# A minibinder against a glycoside hydrolase family 57 protein

The target is a bacterial glycoside hydrolase family 57 N-terminal domain-containing protein, possibly a single domain of it.

Target sequence: MGFIKIKLKKRKDIVKFNFLYSLHQHLGWPRSDKYNPEQIYIYTTDDLFDINKKVLFRIKNWVSFDII

Starting binder sequence: HHLSPREQLIIVKIRLGDMLENVKEASFENPKLVDEYAESALEVAREFSGMSAAFLPLTREAVKELGEAVKKKDRKRGDRVVEKFRRKLMASQ

The two are predicted to dock like this:
Amino acid sequence: MGFIKIKLKKRKDIVKFNFLYSLHQHLGWPRSDKYNPEQIYIYTTDDLFDINKKVLFRIKNWVSFDII
Amino acid sequence: HHLSPREQLIIVKIRLGDMLENVKEASFENPKLVDEYAESALEVAREFSGMSAAFLPLTREAVKELGEAVKKKDRKRGDRVVEKFRRKLMASQ
Repeated sequence: MGFIKIKLKKRKDIVKFNFLYSLHQHLGWPRSDKYNPEQIYIYTTDDLFDINKKVLFRIKNWVSFDII
Repeated sequence: HHLSPREQLIIVKIRLGDMLENVKEASFENPKLVDEYAESALEVAREFSGMSAAFLPLTREAVKELGEAVKKKDRKRGDRVVEKFRRKLMASQ
């Protein structure tokens, strides 16, 4: 198990990102940092990393963020 | 794994309920961001308004009521706002 870290350009977009990500069934567990909520750790399994990257690429059409 | 339009609508309604629960938790954790979280929720409701005319007005009502609960630091009132939002969504067309 590992994680993908992203940083949203706007803090408010955590709401929109989490909604859009949740539409893609059970790819992982996004967790926001308590003090920097725009930083999201997506915990997932190794076999789901490629699928997660494809989903994140799709979400980039709607939400501005960097994969760190 | 094809979903009917009715099944897709139900899933989106459930996820909008989850969205407002997350807005509630984030807003009580950081009350100074409540308006930004509400704005983001309204953007989602607006983008999915083609699926149901109820999404935007119900979300607008809910984030307004939630803002009041956050200002008064009344978590139980916030919980009731989310419960009402979920009920109205599931009952809507």

All structures and binding effects described here are computational predictions, with no experimental measurement behind them.

## The edges of the interface and a binder loop

The first mutant carries Asn22→Phe in binder helix 1, where the asparagine makes no lasting contact with the target. Predicted affinity increases, and the mutant becomes the parent sequence, the best design so far and the basis for further changes. The new ring lies against target Ile14 and Val15, probably covering nonpolar surface that a small amide leaves exposed. Elsewhere, binder Glu29 meets target Lys34, and binder Glu36 forms a salt bridge with target Arg11.

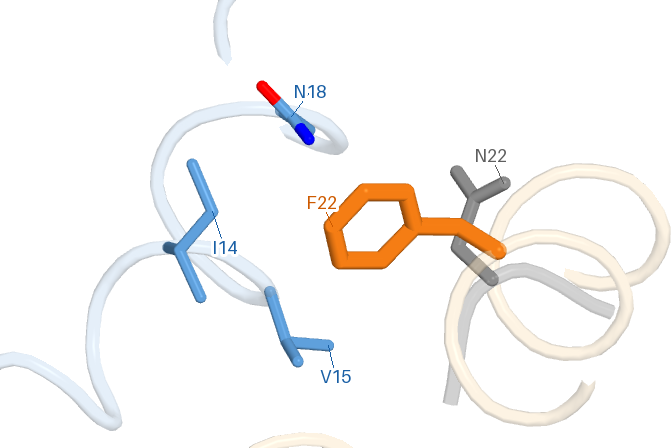
Asn22→Phe beside target Ile14, Val15 and Asn18, with the old side chain gray, the new one orange and target residues blue. Each close-up shows one of several predicted models, with close polar atoms joined by dashes; the text goes by what most predictions agree on, which may be fewer bonds.

Glu47→Asp shortens an acid in binder helix 2 that pairs with target Lys16 and rests against target Trp62. This mutant is a better predicted binder and takes over as the parent sequence. Aspartate keeps both interactions, while binder Glu36 now also lies against target Lys12. The shorter side chain may hold its charge in place with less flexibility to lose, although the contacts alone do not explain the gain.

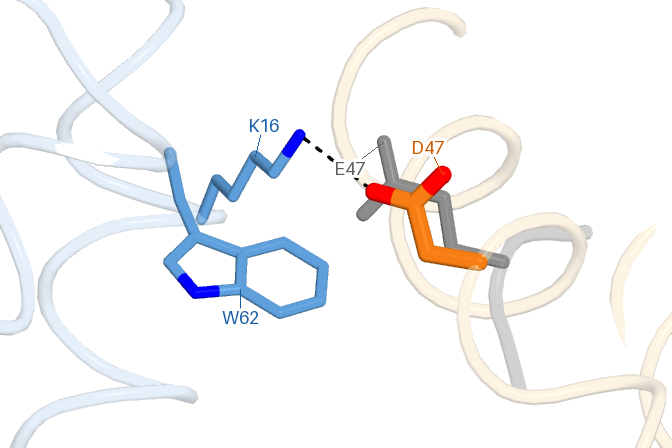
Glu47→Asp with target Lys16 and Trp62.

Lys73→Gly removes a side chain from a binder loop that has no regular contact with the target. Predicted affinity is essentially unchanged, and the parent sequence stays. Glycine makes no contact either, so the position appears to matter little for recognition.

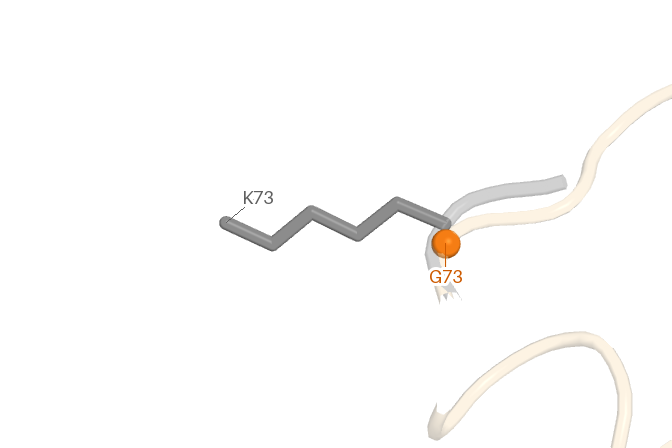
Lys73→Gly, with no target residue near enough to show.

## Across binder helices 1 and 2

Met19→Phe/Leu33→Phe/Glu39→Lys alters both helices. In the parent sequence, binder Met19 lies on target Val15 and Phe19, Leu33 leans on target Arg11, and Glu39 pairs with target Lys12. The mutant is expected to be a much weaker binder and is discarded. No reliable complex emerges, so its contacts cannot be read. A rigid ring might crowd the space methionine fills, and lysine might repel target Lys12, but the effects cannot be separated.

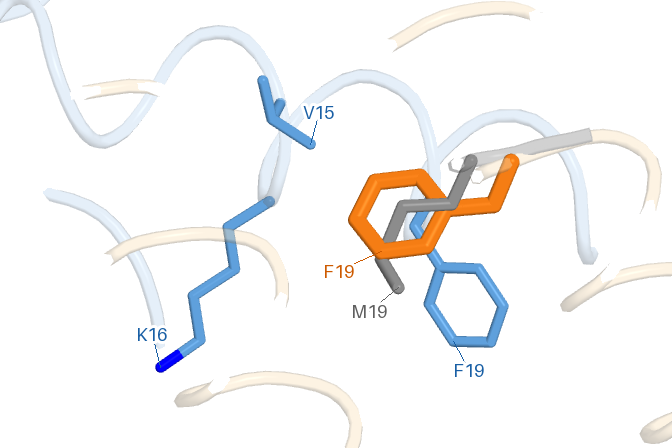
Met19→Phe with target Val15, Lys16 and Phe19.

In Val23→Ala/Glu29→Met/Ala41→Lys, the original binder Val23 sits against target Val15, Glu29 against target Lys34, and Ala41 only grazes Val15. Predicted affinity decreases sharply, leaving the parent sequence in place. Again the binding arrangement is uncertain. Trimming nonpolar cover from target Val15 while placing a long, charged side chain nearby is one plausible cause.

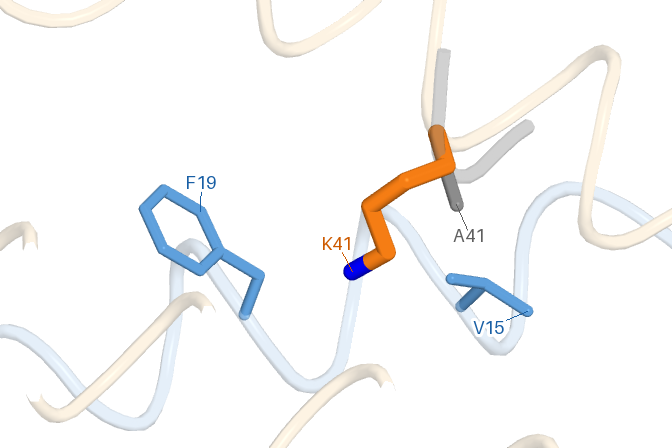
Ala41→Lys, superimposed on the parent complex, with target Val15 and Phe19.

Ser27→Thr/Ala45→Gly/Arg46→Glu changes one residue in helix 1 and two in helix 2, none in steady contact with the target. The result is a better predicted binder, and all three changes enter the parent sequence. The new residues also stay clear of the target, though binder Glu43 gains a salt bridge to target Lys16. A more negative helix 2 may suit this lysine-rich surface, or the helices may settle differently; neither idea is established, and no single change can take the credit.

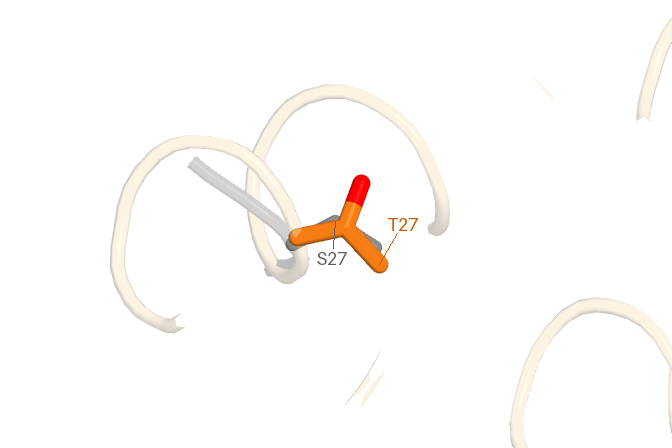
Ser27→Thr, with no target residue close enough to be drawn.

Leu33→Val shortens the helix 2 side chain that leans on target Arg11. Predicted affinity stays about level, and leucine is retained. Valine scarcely reaches the arginine, which suggests that this packing contributes little.

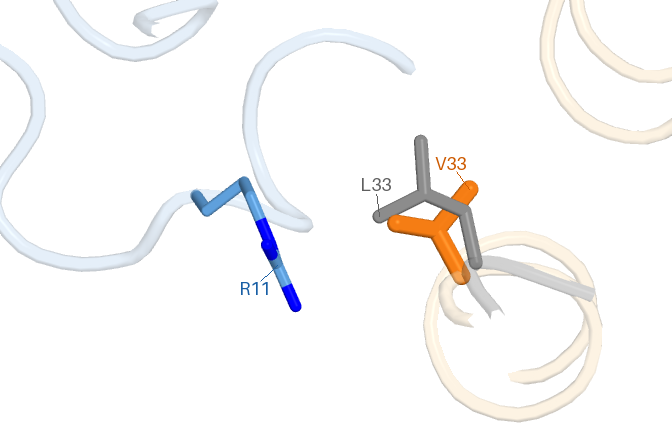
Leu33→Val beside target Arg11.

Ile11→Val/Met19→Gln/Ser40→Val involves binder Ile11, which brushes target Gln25; Met19, on target Val15 and Phe19; and Ser40, which fits against target Lys12 and Val15 and hydrogen-bonds to the Lys12 backbone. The mutant is a poorer predicted binder and is not kept. Binder Val11 skims target Leu23, and Gln19 keeps methionine's partners. Val40 adds contact with target Lys16 but loses the hydrogen bond, and binder Glu43 no longer pairs with target Lys12. The missing hydroxyl and a polar amide on nonpolar surface could each contribute.

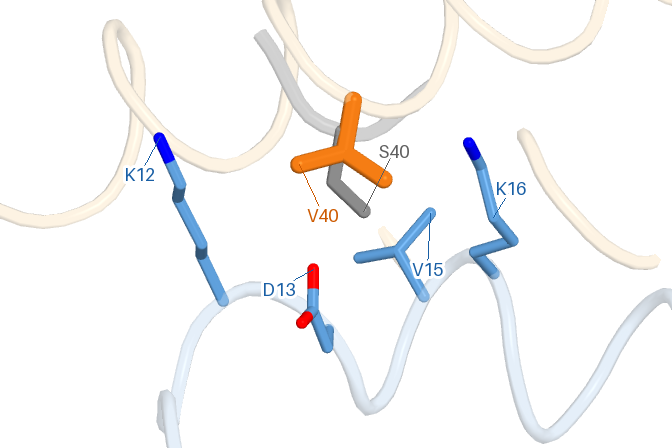
Ser40→Val with target Lys12, Asp13, Val15 and Lys16.

Glu29→Pro replaces a helix 1 acid that by now both touches target Lys34 and forms a salt bridge with it. The mutant is expected to bind about as well as the parent sequence, which is retained. Proline has no steady target contact, so this ion pair with a target loop seems dispensable, as solvent-exposed pairs often are.

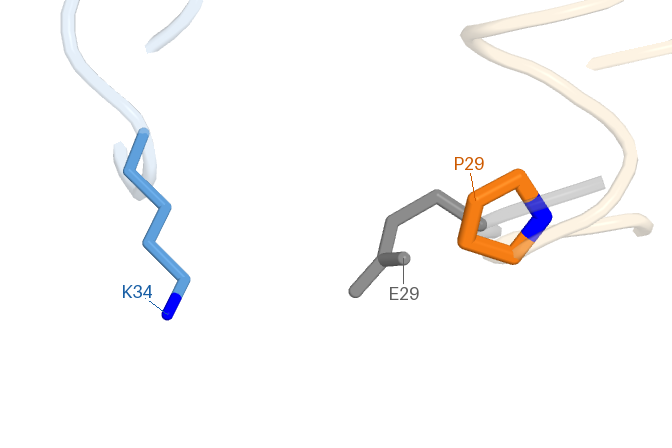
Glu29→Pro near target Lys34.

## Helix 2 opposite target Arg11 to Val15

Glu36→Trp exchanges the binder acid that pairs with target Arg11 and lies along target Lys12 for a large aromatic residue. Predicted affinity decreases steeply, and the change is dropped. Tryptophan still touches Lys12, but the salt bridge disappears, as does binder Leu33's contact with Arg11. Since shortening Leu33 costs little, the likelier causes are the lost charge or the bulk of the indole.

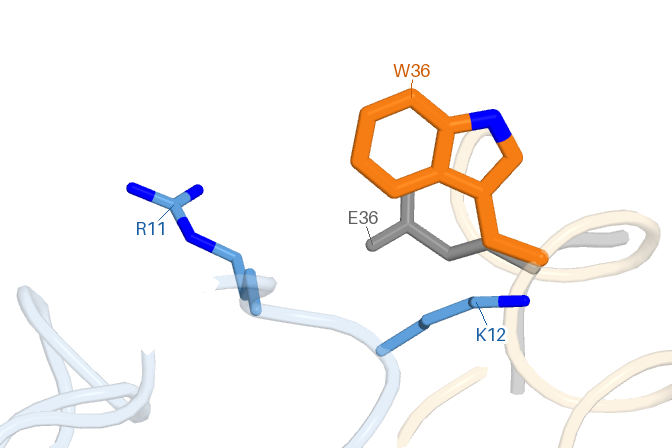
Glu36→Trp with target Arg11 and Lys12.

Tyr37→Ile alters a binder residue whose ring spans target Lys12, Ile14 and Val15. This mutant is a far poorer predicted binder, so tyrosine stays. Isoleucine reaches only Val15. Hydrophobicity alone is evidently insufficient: the site probably needs the length and broad face of a ring to cover these neighboring side chains together.

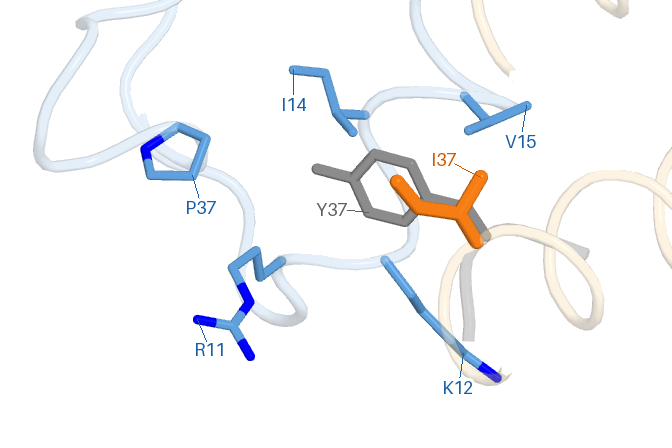
Tyr37→Ile with target Arg11, Lys12, Ile14, Val15 and Pro37.

## Around target Phe19, Lys12 and Lys16

In Arg15→Glu/Leu33→Phe/Phe48→Arg, the parent's Arg15 runs along target Phe19, Ser22 and Leu23 and hydrogen-bonds to the Ser22 backbone. Binder Leu33 touches target Arg11, and Phe48 nestles against target Phe19, Leu20 and Leu23. A much weaker binder is expected, and the parent sequence stands. Glu15 keeps the packing without the hydrogen bond, Phe33 still meets Arg11, and Arg48 makes no lasting contact. Binder Asp47 also loses its bridge to target Lys16. Binder Ile11 and Ser52 pick up contacts with target Gln25 and Phe19, respectively, but these apparently cannot compensate. Uncovering the nonpolar patch beneath Phe48 is a likely contributor.

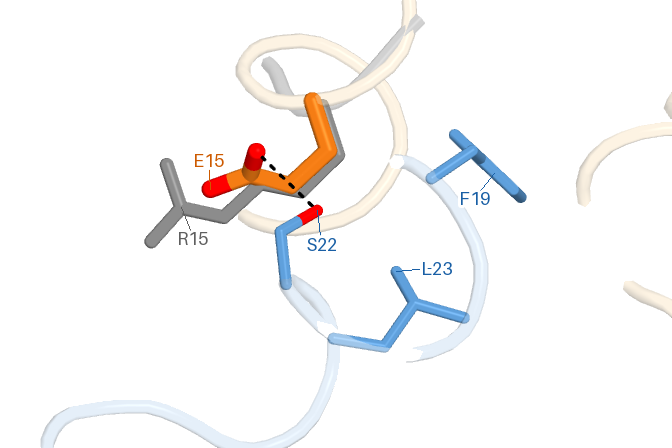
Arg15→Glu with target Phe19, Ser22 and Leu23.

Glu39→Asp shortens a helix 2 acid that forms a salt bridge with target Lys12. There is no appreciable change in predicted affinity, and glutamate remains. Aspartate hardly reaches the lysine, perhaps at little cost because binder Glu43 offers it another partner.

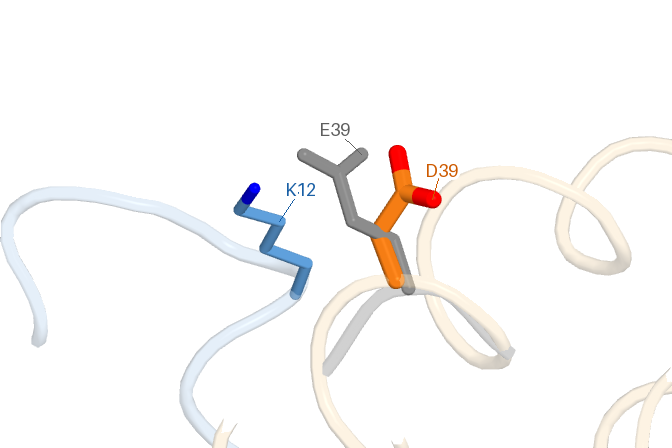
Glu39→Asp beside target Lys12.

Val12→Leu/Arg15→Phe/Phe48→Ile changes binder Val12, which lightly touches target Phe19 and Leu23, along with Arg15 and Phe48, which both pack against those residues. Predicted affinity decreases greatly, and the mutant is set aside. Leu12 remains marginal, Phe15 keeps arginine's packing but not its hydrogen bond, and Ile48 retains target Phe19 while losing Leu20 and Leu23. As at binder position 37, a branched aliphatic side chain may be too short to replace a ring, though that change is not tested alone.

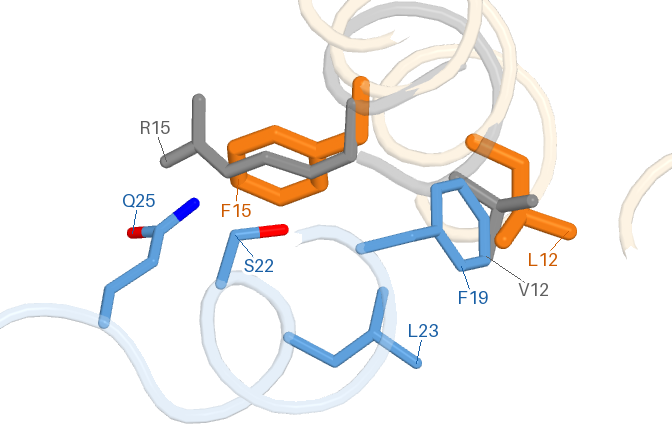
Arg15→Phe and Val12→Leu with target Phe19, Ser22, Leu23 and Gln25.

Arg15→Lys/Met19→Val/Phe48→Leu alters three binder residues that converge on target Phe19, with Met19 also covering target Val15, and Phe48 target Leu20 and Leu23. The mutant is a much poorer predicted binder and is not carried forward. Lys15 packs as arginine does, without the hydrogen bond, while Val19 and Leu48 hold only Phe19. Also lost are binder Leu16's contact with target Phe19, Glu43's bridge to target Lys16, and Asp47's contact with target Trp62. The smaller side chains probably leave the nonpolar center underfilled.

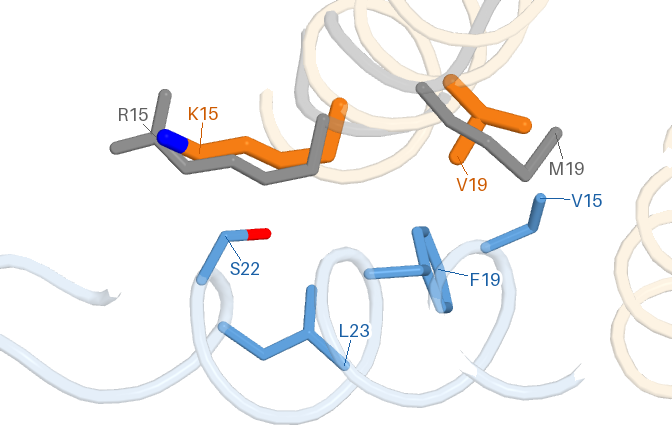
Arg15→Lys and Met19→Val with target Val15, Phe19, Ser22 and Leu23.

Glu43→Asp shortens a binder acid that bridges target Lys12 and Lys16 but also lies near the like-charged target Asp13. Predicted affinity is much the same, so the parent sequence is kept. Aspartate makes no steady contact; relief from repulsion may offset the lost attraction, or these bridges may simply be worth little.

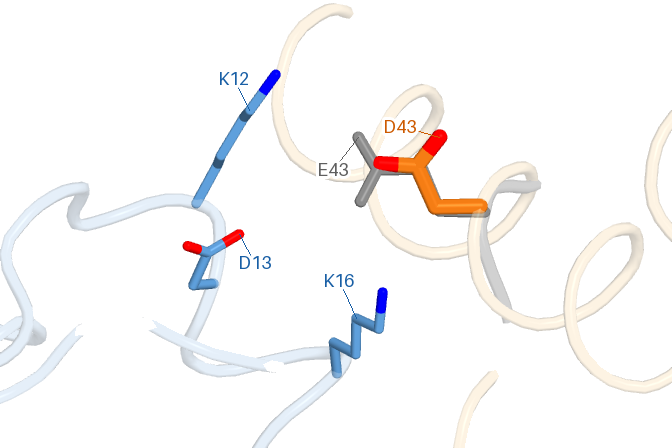
Glu43→Asp with target Lys12, Asp13 and Lys16.

Arg15→Lys now appears alone, at the binder position that lines target Phe19, Ser22 and Leu23 and hydrogen-bonds to the Ser22 backbone. The mutant is neither a better nor a poorer predicted binder, and arginine stays. Lysine preserves the packing without the hydrogen bond, suggesting that the bond is optional. The loss with Arg15→Lys/Met19→Val/Phe48→Leu therefore more likely arises from its other two changes.

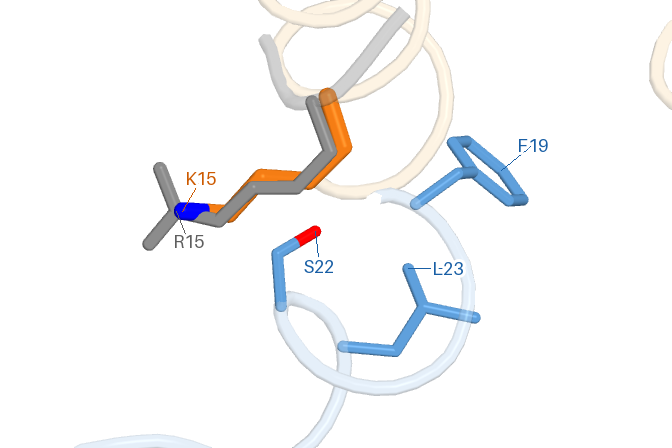
Arg15→Lys with target Phe19, Ser22 and Leu23.

Phe48→Tyr adds a hydroxyl to the binder ring seated against target Phe19, Leu20 and Leu23. Predicted affinity holds roughly steady, and phenylalanine is retained. Tyrosine gives up Leu23 but keeps Phe19 and Leu20. Arginine, isoleucine and leucine all lose Leu20 in their respective mutants, so an aromatic ring that reaches it may be what counts.

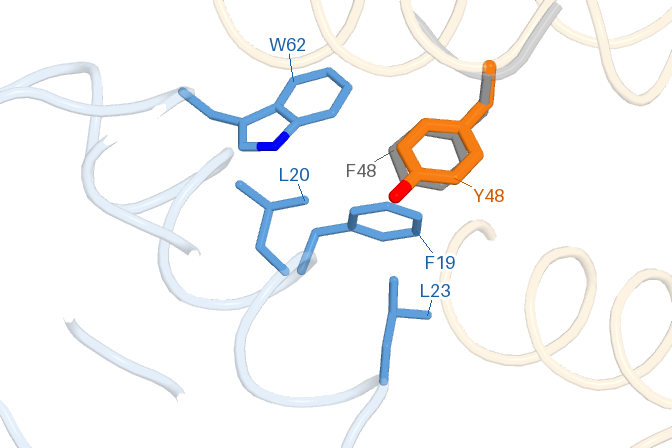
Phe48→Tyr with target Phe19, Leu20, Leu23 and Trp62.

Val23→Ala/Glu29→Arg/Glu43→Tyr replaces binder Val23, on target Val15, together with the acids that pair with target Lys34 and with target Lys12 and Lys16. This mutant is expected to be a far weaker binder, and the parent sequence stands. Its position on the target cannot be modelled reliably. Removing two acids and adding an arginine may disfavor a basic surface. Val23→Ala also occurs in an earlier mutant with no dependable complex, which casts suspicion on it without isolating it.

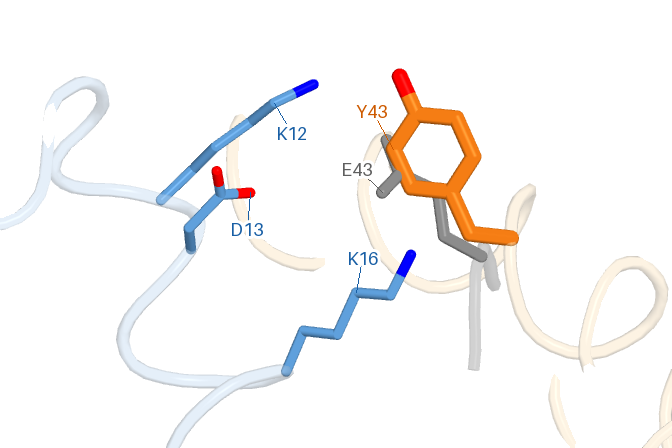
Glu43→Tyr, superimposed on the parent complex, with target Lys12, Asp13 and Lys16.

## The interface as a whole

The best design carries Asn22→Phe/Ser27→Thr/Ala45→Gly/Arg46→Glu/Glu47→Asp. It is a far better predicted binder than the starting design, and its interface is modelled with confidence.

Final binder sequence: HHLSPREQLIIVKIRLGDMLEFVKEATFENPKLVDEYAESALEVGEDFSGMSAAFLPLTREAVKELGEAVKKKDRKRGDRVVEKFRRKLMASQ

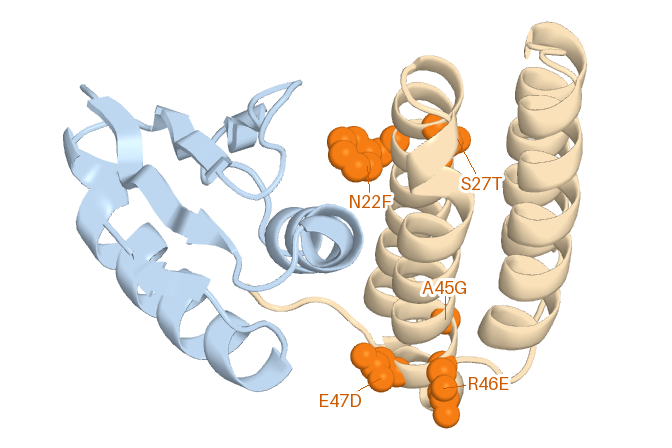
The final complex, with the target pale blue, the binder pale orange and side chains that differ from the start as orange spheres.

The predictions favor broad nonpolar cover of target Ile14, Val15, Phe19, Leu20 and Leu23. Aromatic rings at binder positions 22 and 37 have the clearest support, and position 48 accepts phenylalanine or tyrosine. Binder Met19, Val23 and the hydrogen-bonding Ser40 appear worth keeping, although they are changed only in combinations. Position 15 takes a long arginine or lysine, while Leu16 and Val44 complete the packing around target Phe19.

Beside this nonpolar center, the predictions favor acids facing the target's basic residues, especially binder Glu36 at target Arg11 and Asp47 at target Lys16. The salt bridges from binder positions 29, 39 and 43 can each be given up singly with little predicted cost. The changes to avoid are aliphatic replacements for the interface rings, tryptophan at position 36, and combinations that thin the nonpolar center or place positive charge opposite the target's lysines.